User: How can a nanobody grip a loop-rich surface where greasy tryptophans and prolines sit among charged side chains? The target is a MmcQ/YjbR family DNA-binding protein from Proteiniclasticum sp. QWL-01.

Target: MAIHKSDQFSQRIRDVIEADWSVRPDRPWPDQPRYEVFRHQLSGKWFGVMMVIAGDKIGLAGPDPAAILNLKGDPLQISFLLCQPGFRPAWHMNKKHWFTVLLDGTVGIEPIRELIRISHGLTE

Starting nanobody: EVQLQASGGGLVQAGGSLRLSCAASRSISSFIVMGWYRQAPGKQRELVASISSKGKTDYPDSVKGRFAISRDNAENTVYLQMNSLKPEDTAVYYCNTITYDMEEFWGQGTQVTVSS

Reply: It has to cover nonpolar surface while giving buried polar groups partners. All structures and outcomes here are computed, not measured. Each mutant is compared with the template, the best design so far. Numbering runs sequentially along each chain, without an antibody scheme.

User: What do V33T and M102F do together? Binder V33, in CDR1, touches target W29 and P30; M102, in CDR3, touches target W29, W46, H92 and M93.

Reply: Predicted binding is improved, and this becomes the template. T33 hydrogen-bonds to the target's P28 backbone, while F102 keeps methionine's contacts and adds target Y35 and M51. Binder I32 now meets target W29, and the binder's Y100 backbone bonds to target H92. The ring probably fills a hydrophobic hollow, though neither substitution can take sole credit.

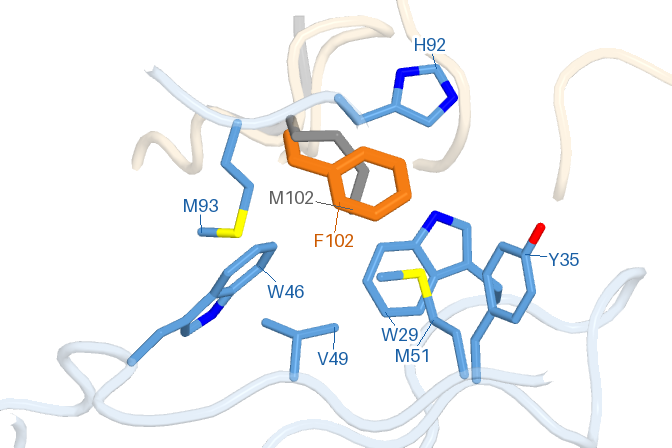
M102F among target W29, Y35, W46 and M51, with the old side chain gray, the new orange and target residues blue. These views use one predicted model apiece and draw its polar contacts as dashes; only those that persist from model to model count as bonds in the text.

User: What about I98V? This CDR3 isoleucine rests against target P28, W29 and W46.

Reply: The modelled interaction gets weaker. Valine loses target P28, and binder Y100 loses its backbone bond. The side chain seems too short.

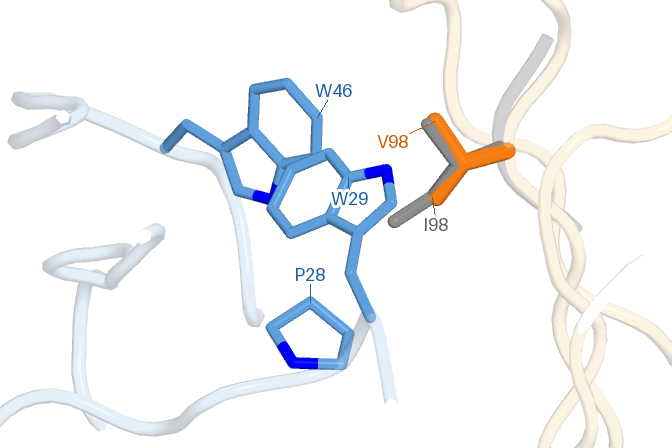
I98V beside target P28, W29 and W46.

User: And E104W? In CDR3, E104 forms a salt bridge with target R39 and both touches and hydrogen-bonds to target W46.

Reply: Predicted binding is greatly reduced. No reliable pose emerges, so lost charge pairing and excess bulk are only plausible causes.

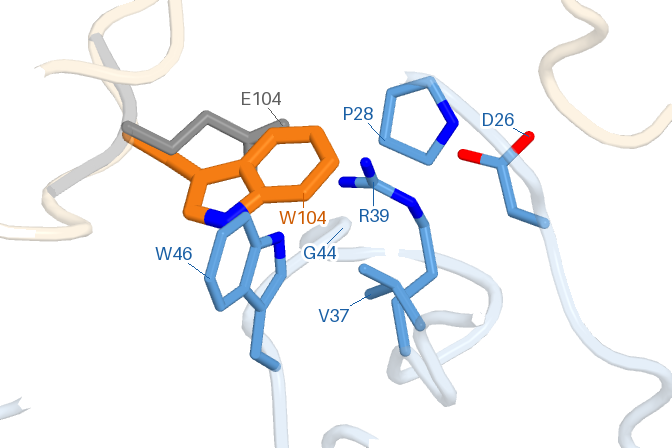
E104W laid onto the template's pose, near target R39 and W46.

User: How does I98H fare against isoleucine's partners, target P28, W29 and W46?

Reply: The modelled interface deteriorates sharply. Histidine reaches the same residues, but binder Y100's backbone bond disappears. A polar ring may suit this nonpolar patch poorly.

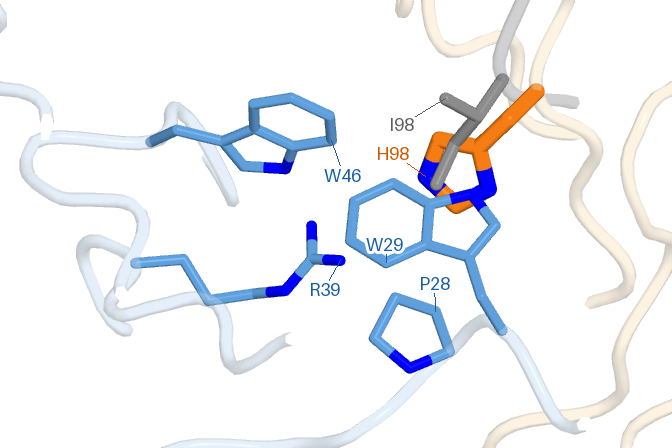
I98H near target P28, W29, R39 and W46.

User: Suppose T33S accompanies I98Y. T33 bonds to the target's P28 backbone, and I98 occupies that same patch.

Reply: This mutant is far inferior by the score. S33 keeps the bond and touches target W29; Y98 keeps the packing and bonds to target R39. Binder R45 and L47 gain contacts, but binder K56 leaves target D31 and Y100's backbone bond goes. Tyrosine's bulk may shift the binder, although serine could also contribute.

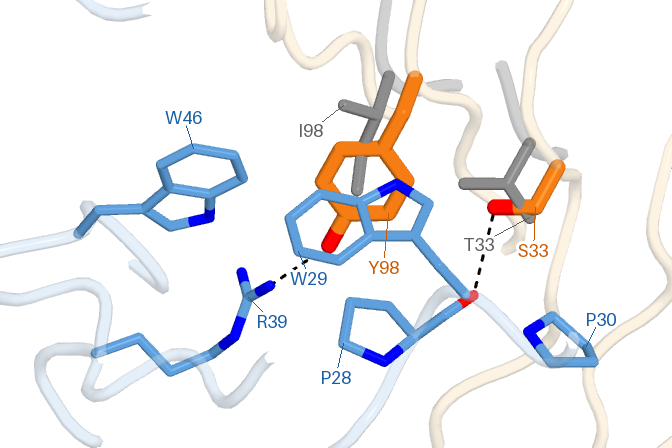
I98Y and T33S with target P28, W29, R39 and W46.

User: What happens with F102L? The phenylalanine contacts target W29, Y35, W46, M51, H92 and M93.

Reply: Predicted binding is reduced. Leucine misses target Y35 and W46, suggesting that it fills the hollow less completely.

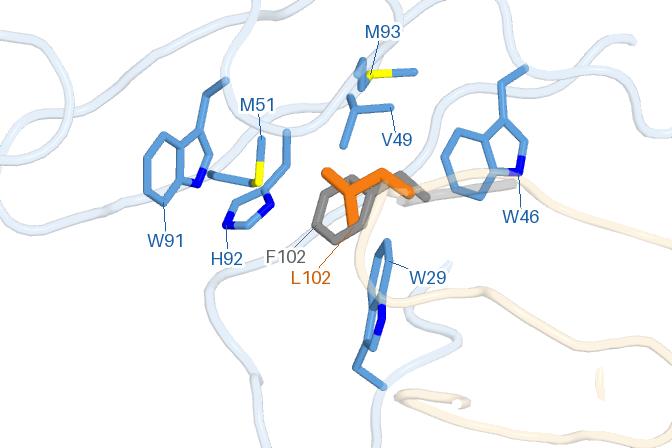
F102L amid target W29, W46, M51 and M93.

User: And F102I, in the same hollow?

Reply: The modelled interaction gets much weaker. Isoleucine retains only target W46 and H92. Binder Y100's backbone bond is lost, though binder Q39 gains one to target Q41. Branching near the backbone probably fits worse than a flat ring.

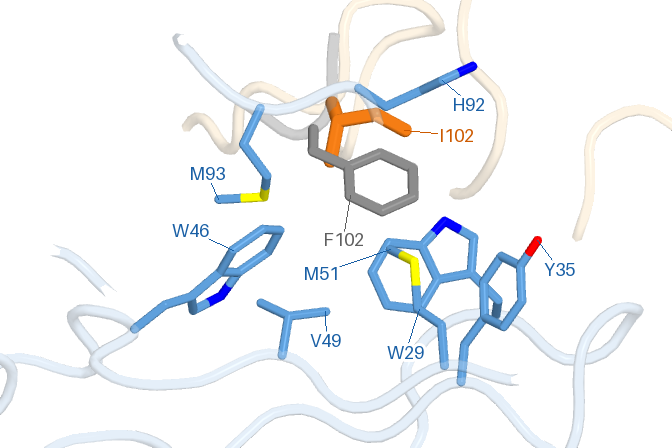
F102I with target W29, Y35, W46 and H92.

User: In CDR1, I32 leans on target W29. What does I32S do?

Reply: The modelled interface improves, making this the template. Serine hydrogen-bonds to target W29, and binder T33 settles against target P28. A small polar group apparently serves this spot better than greasy bulk.

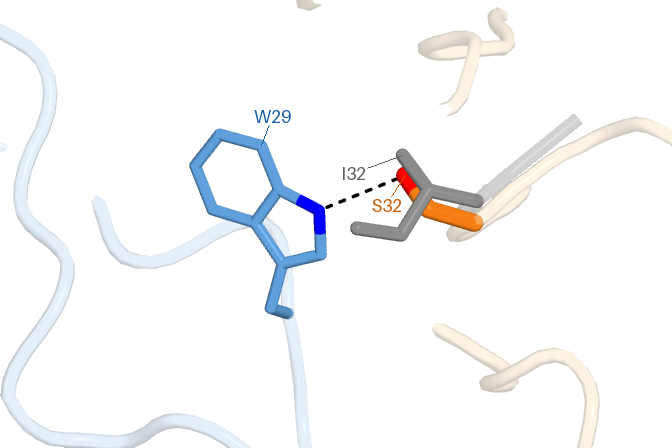
I32S next to target W29.

User: What of T57I, in CDR2, where threonine only grazes target P30?

Reply: Predicted binding is essentially unchanged, so T57 stays. Isoleucine is just as peripheral, which probably explains the indifference.

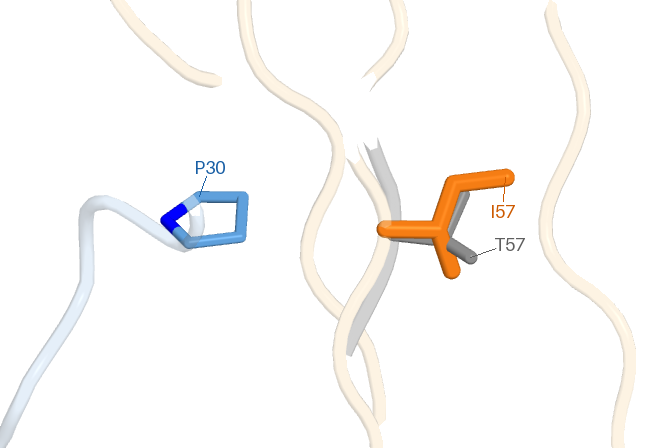
T57I near target P30.

User: And D101N? This CDR3 aspartate hardly reaches target H92.

Reply: The two are about level by the score, and D101 remains. Asparagine merely brushes target H92 and M93, so the charge seems to matter little.

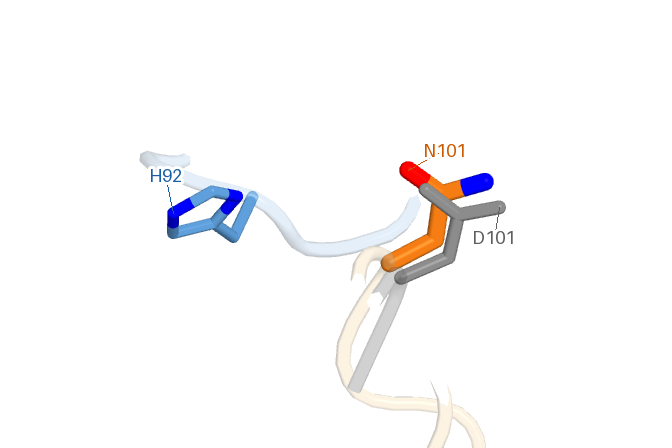
D101N beside target H92.

User: How about S50K with Y100K? S50, in CDR2, touches target P30, and Y100, in CDR3, bonds through its backbone to target H92.

Reply: The modelled interface deteriorates. K50 bonds to the target's R27 backbone and touches P28 and P30, but K100 scarcely meets target H92, and binder D58 loses target P30. The losses may outweigh the gains, with neither lysine separately to blame.

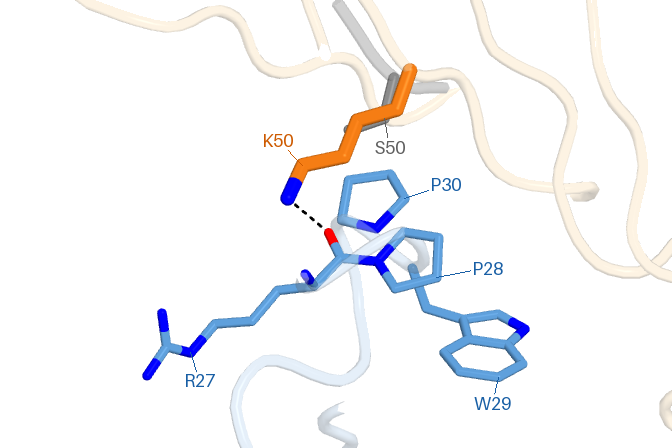
S50K alongside target R27, P28 and P30.

User: What does I98Y do alone, replacing the isoleucine on target P28, W29 and W46?

Reply: It is inferior by the score. Tyrosine keeps those contacts and hydrogen-bonds to target R39 and W46, so added bonds apparently cannot replace isoleucine's fit. The setback is smaller than with T33S, but the template also differs.

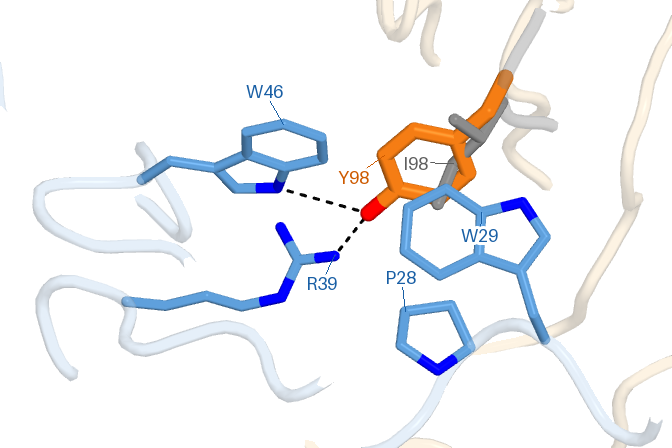
I98Y among target P28, W29, R39 and W46.

User: And E104D, shortening the acid that pairs with target R39 and bonds to target W46?

Reply: The modelled interaction gets stronger, and D104 joins the template. It keeps the salt bridge and touches W46 without the hydrogen bond. Binder framework residues Q39, R45 and W106 gain bonds to the backbone of target Q41, L42 and G44, respectively, while binder S52 loses packing against target D31. The shorter acid may let the framework sit closer.

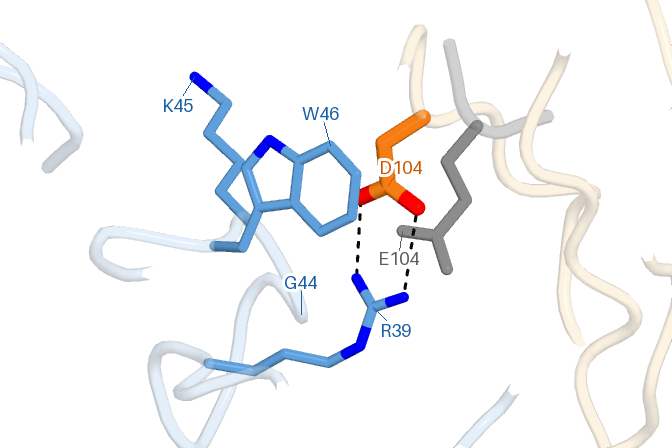
E104D with target R39, G44 and W46.

User: What follows from N96D? This CDR3 asparagine lies at the fringe of target R39.

Reply: Predicted binding is sharply reduced. Aspartate makes no lasting target contact, so contacts do not explain the drop. An unpaired charge is one possibility.

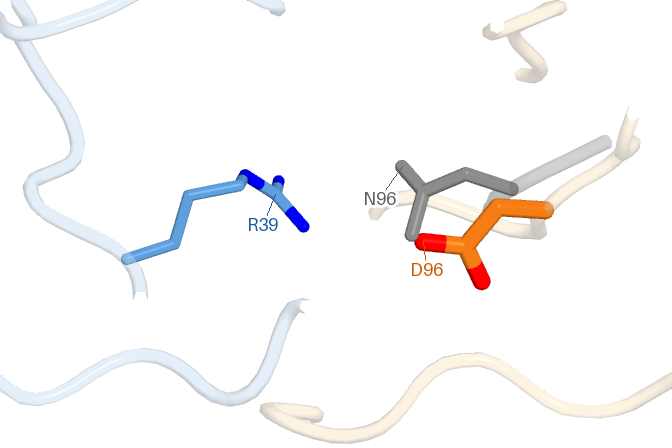
N96D near target R39.

User: Consider T33I with T57F. T33 bonds to the target's P28 backbone and touches P28 and W29; T57 skims target P30.

Reply: The pair weakens the modelled interaction. I33 touches target P28, W29 and P30 but lacks the bond, and F57 stays marginal. Binder S50 gains a bond to the P28 backbone, while binder Y37 loses target R39 and binder S52 loses target P30. The missing hydroxyl is a likely cause, but it is not isolated.

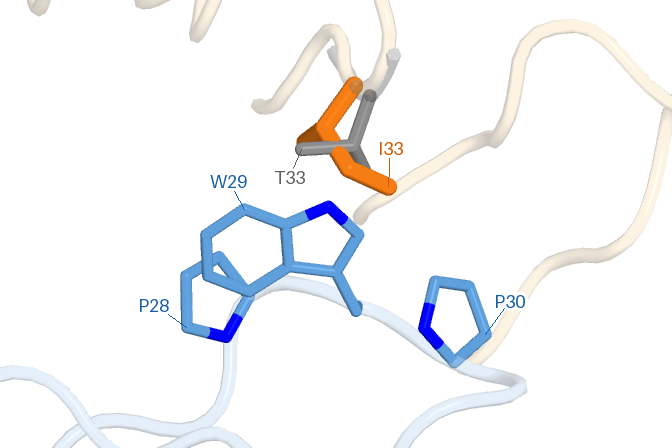
T33I against target P28, W29 and P30.

User: What about I98N, where isoleucine covers target P28, W29 and W46?

Reply: The modelled interface deteriorates greatly. Asparagine loses target P28, although binder D104 gains a bond to target W46. An amide is probably too polar here.

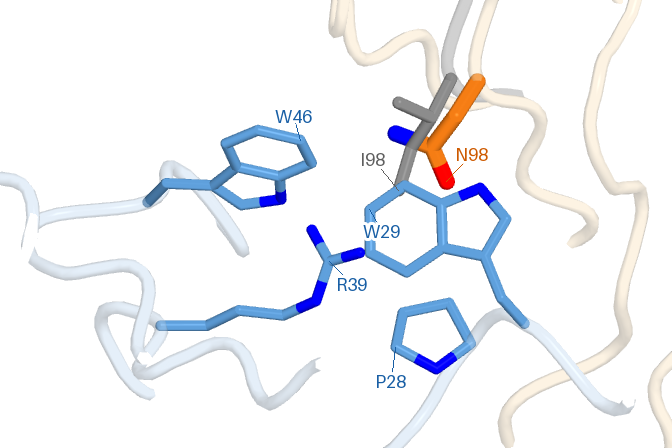
I98N beside target P28, W29 and W46.

User: And I98R, on that same patch?

Reply: Arginine is far inferior by the score. The complex has no dependable pose; a long cation would presumably fit badly among these rings and near target R39.

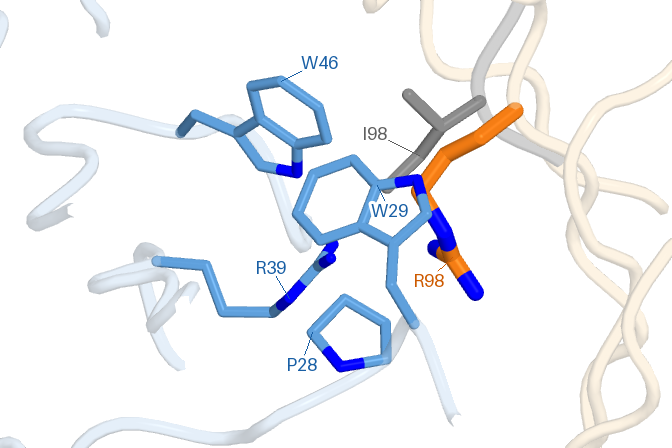
I98R with target P28, W29, R39 and W46.

User: Which design is best overall, and what does this target want?

Reply: The design carrying I32S, T33 from V33T, M102F and E104D has a confidently modelled interface and greatly improved predicted binding over the start.

Final nanobody: EVQLQASGGGLVQAGGSLRLSCAASRSISSFSTMGWYRQAPGKQRELVASISSKGKTDYPDSVKGRFAISRDNAENTVYLQMNSLKPEDTAVYYCNTITYDFEDFWGQGTQVTVSS

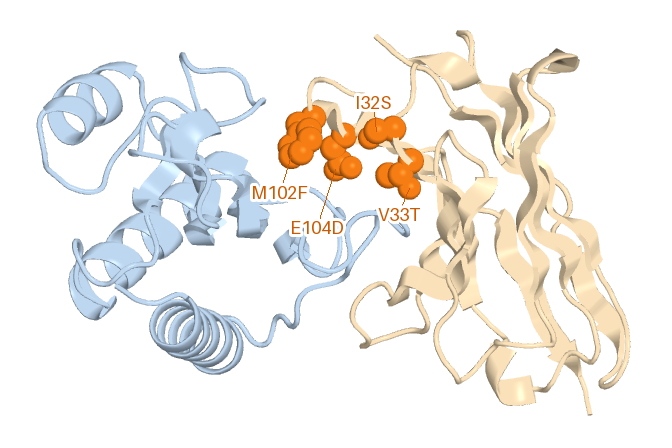
The final complex, with the target pale blue, the binder pale orange and side chains that differ from the start as orange spheres.

The predictions favor a nonpolar CDR3 core against target W29 and W46, with isoleucine at binder position 98 and phenylalanine at 102. Beside it, they favor an acid at 104, preferably aspartate, paired with target R39. In CDR1, small hydroxyl side chains at 32 and 33 bond to target W29 and the P28 backbone. Around these, CDR2 covers target P30 and D31, framework Y37 engages target D26 and R39, and binder Q39, R45 and W106 hold the target backbone from Q41 to G44.

The substitutions tried singly at binder 57 and 101 make little difference. The predictions argue against shorter, polar or aromatic residues at 98, branched aliphatic ones at 102, tryptophan at 104 and aspartate at 96.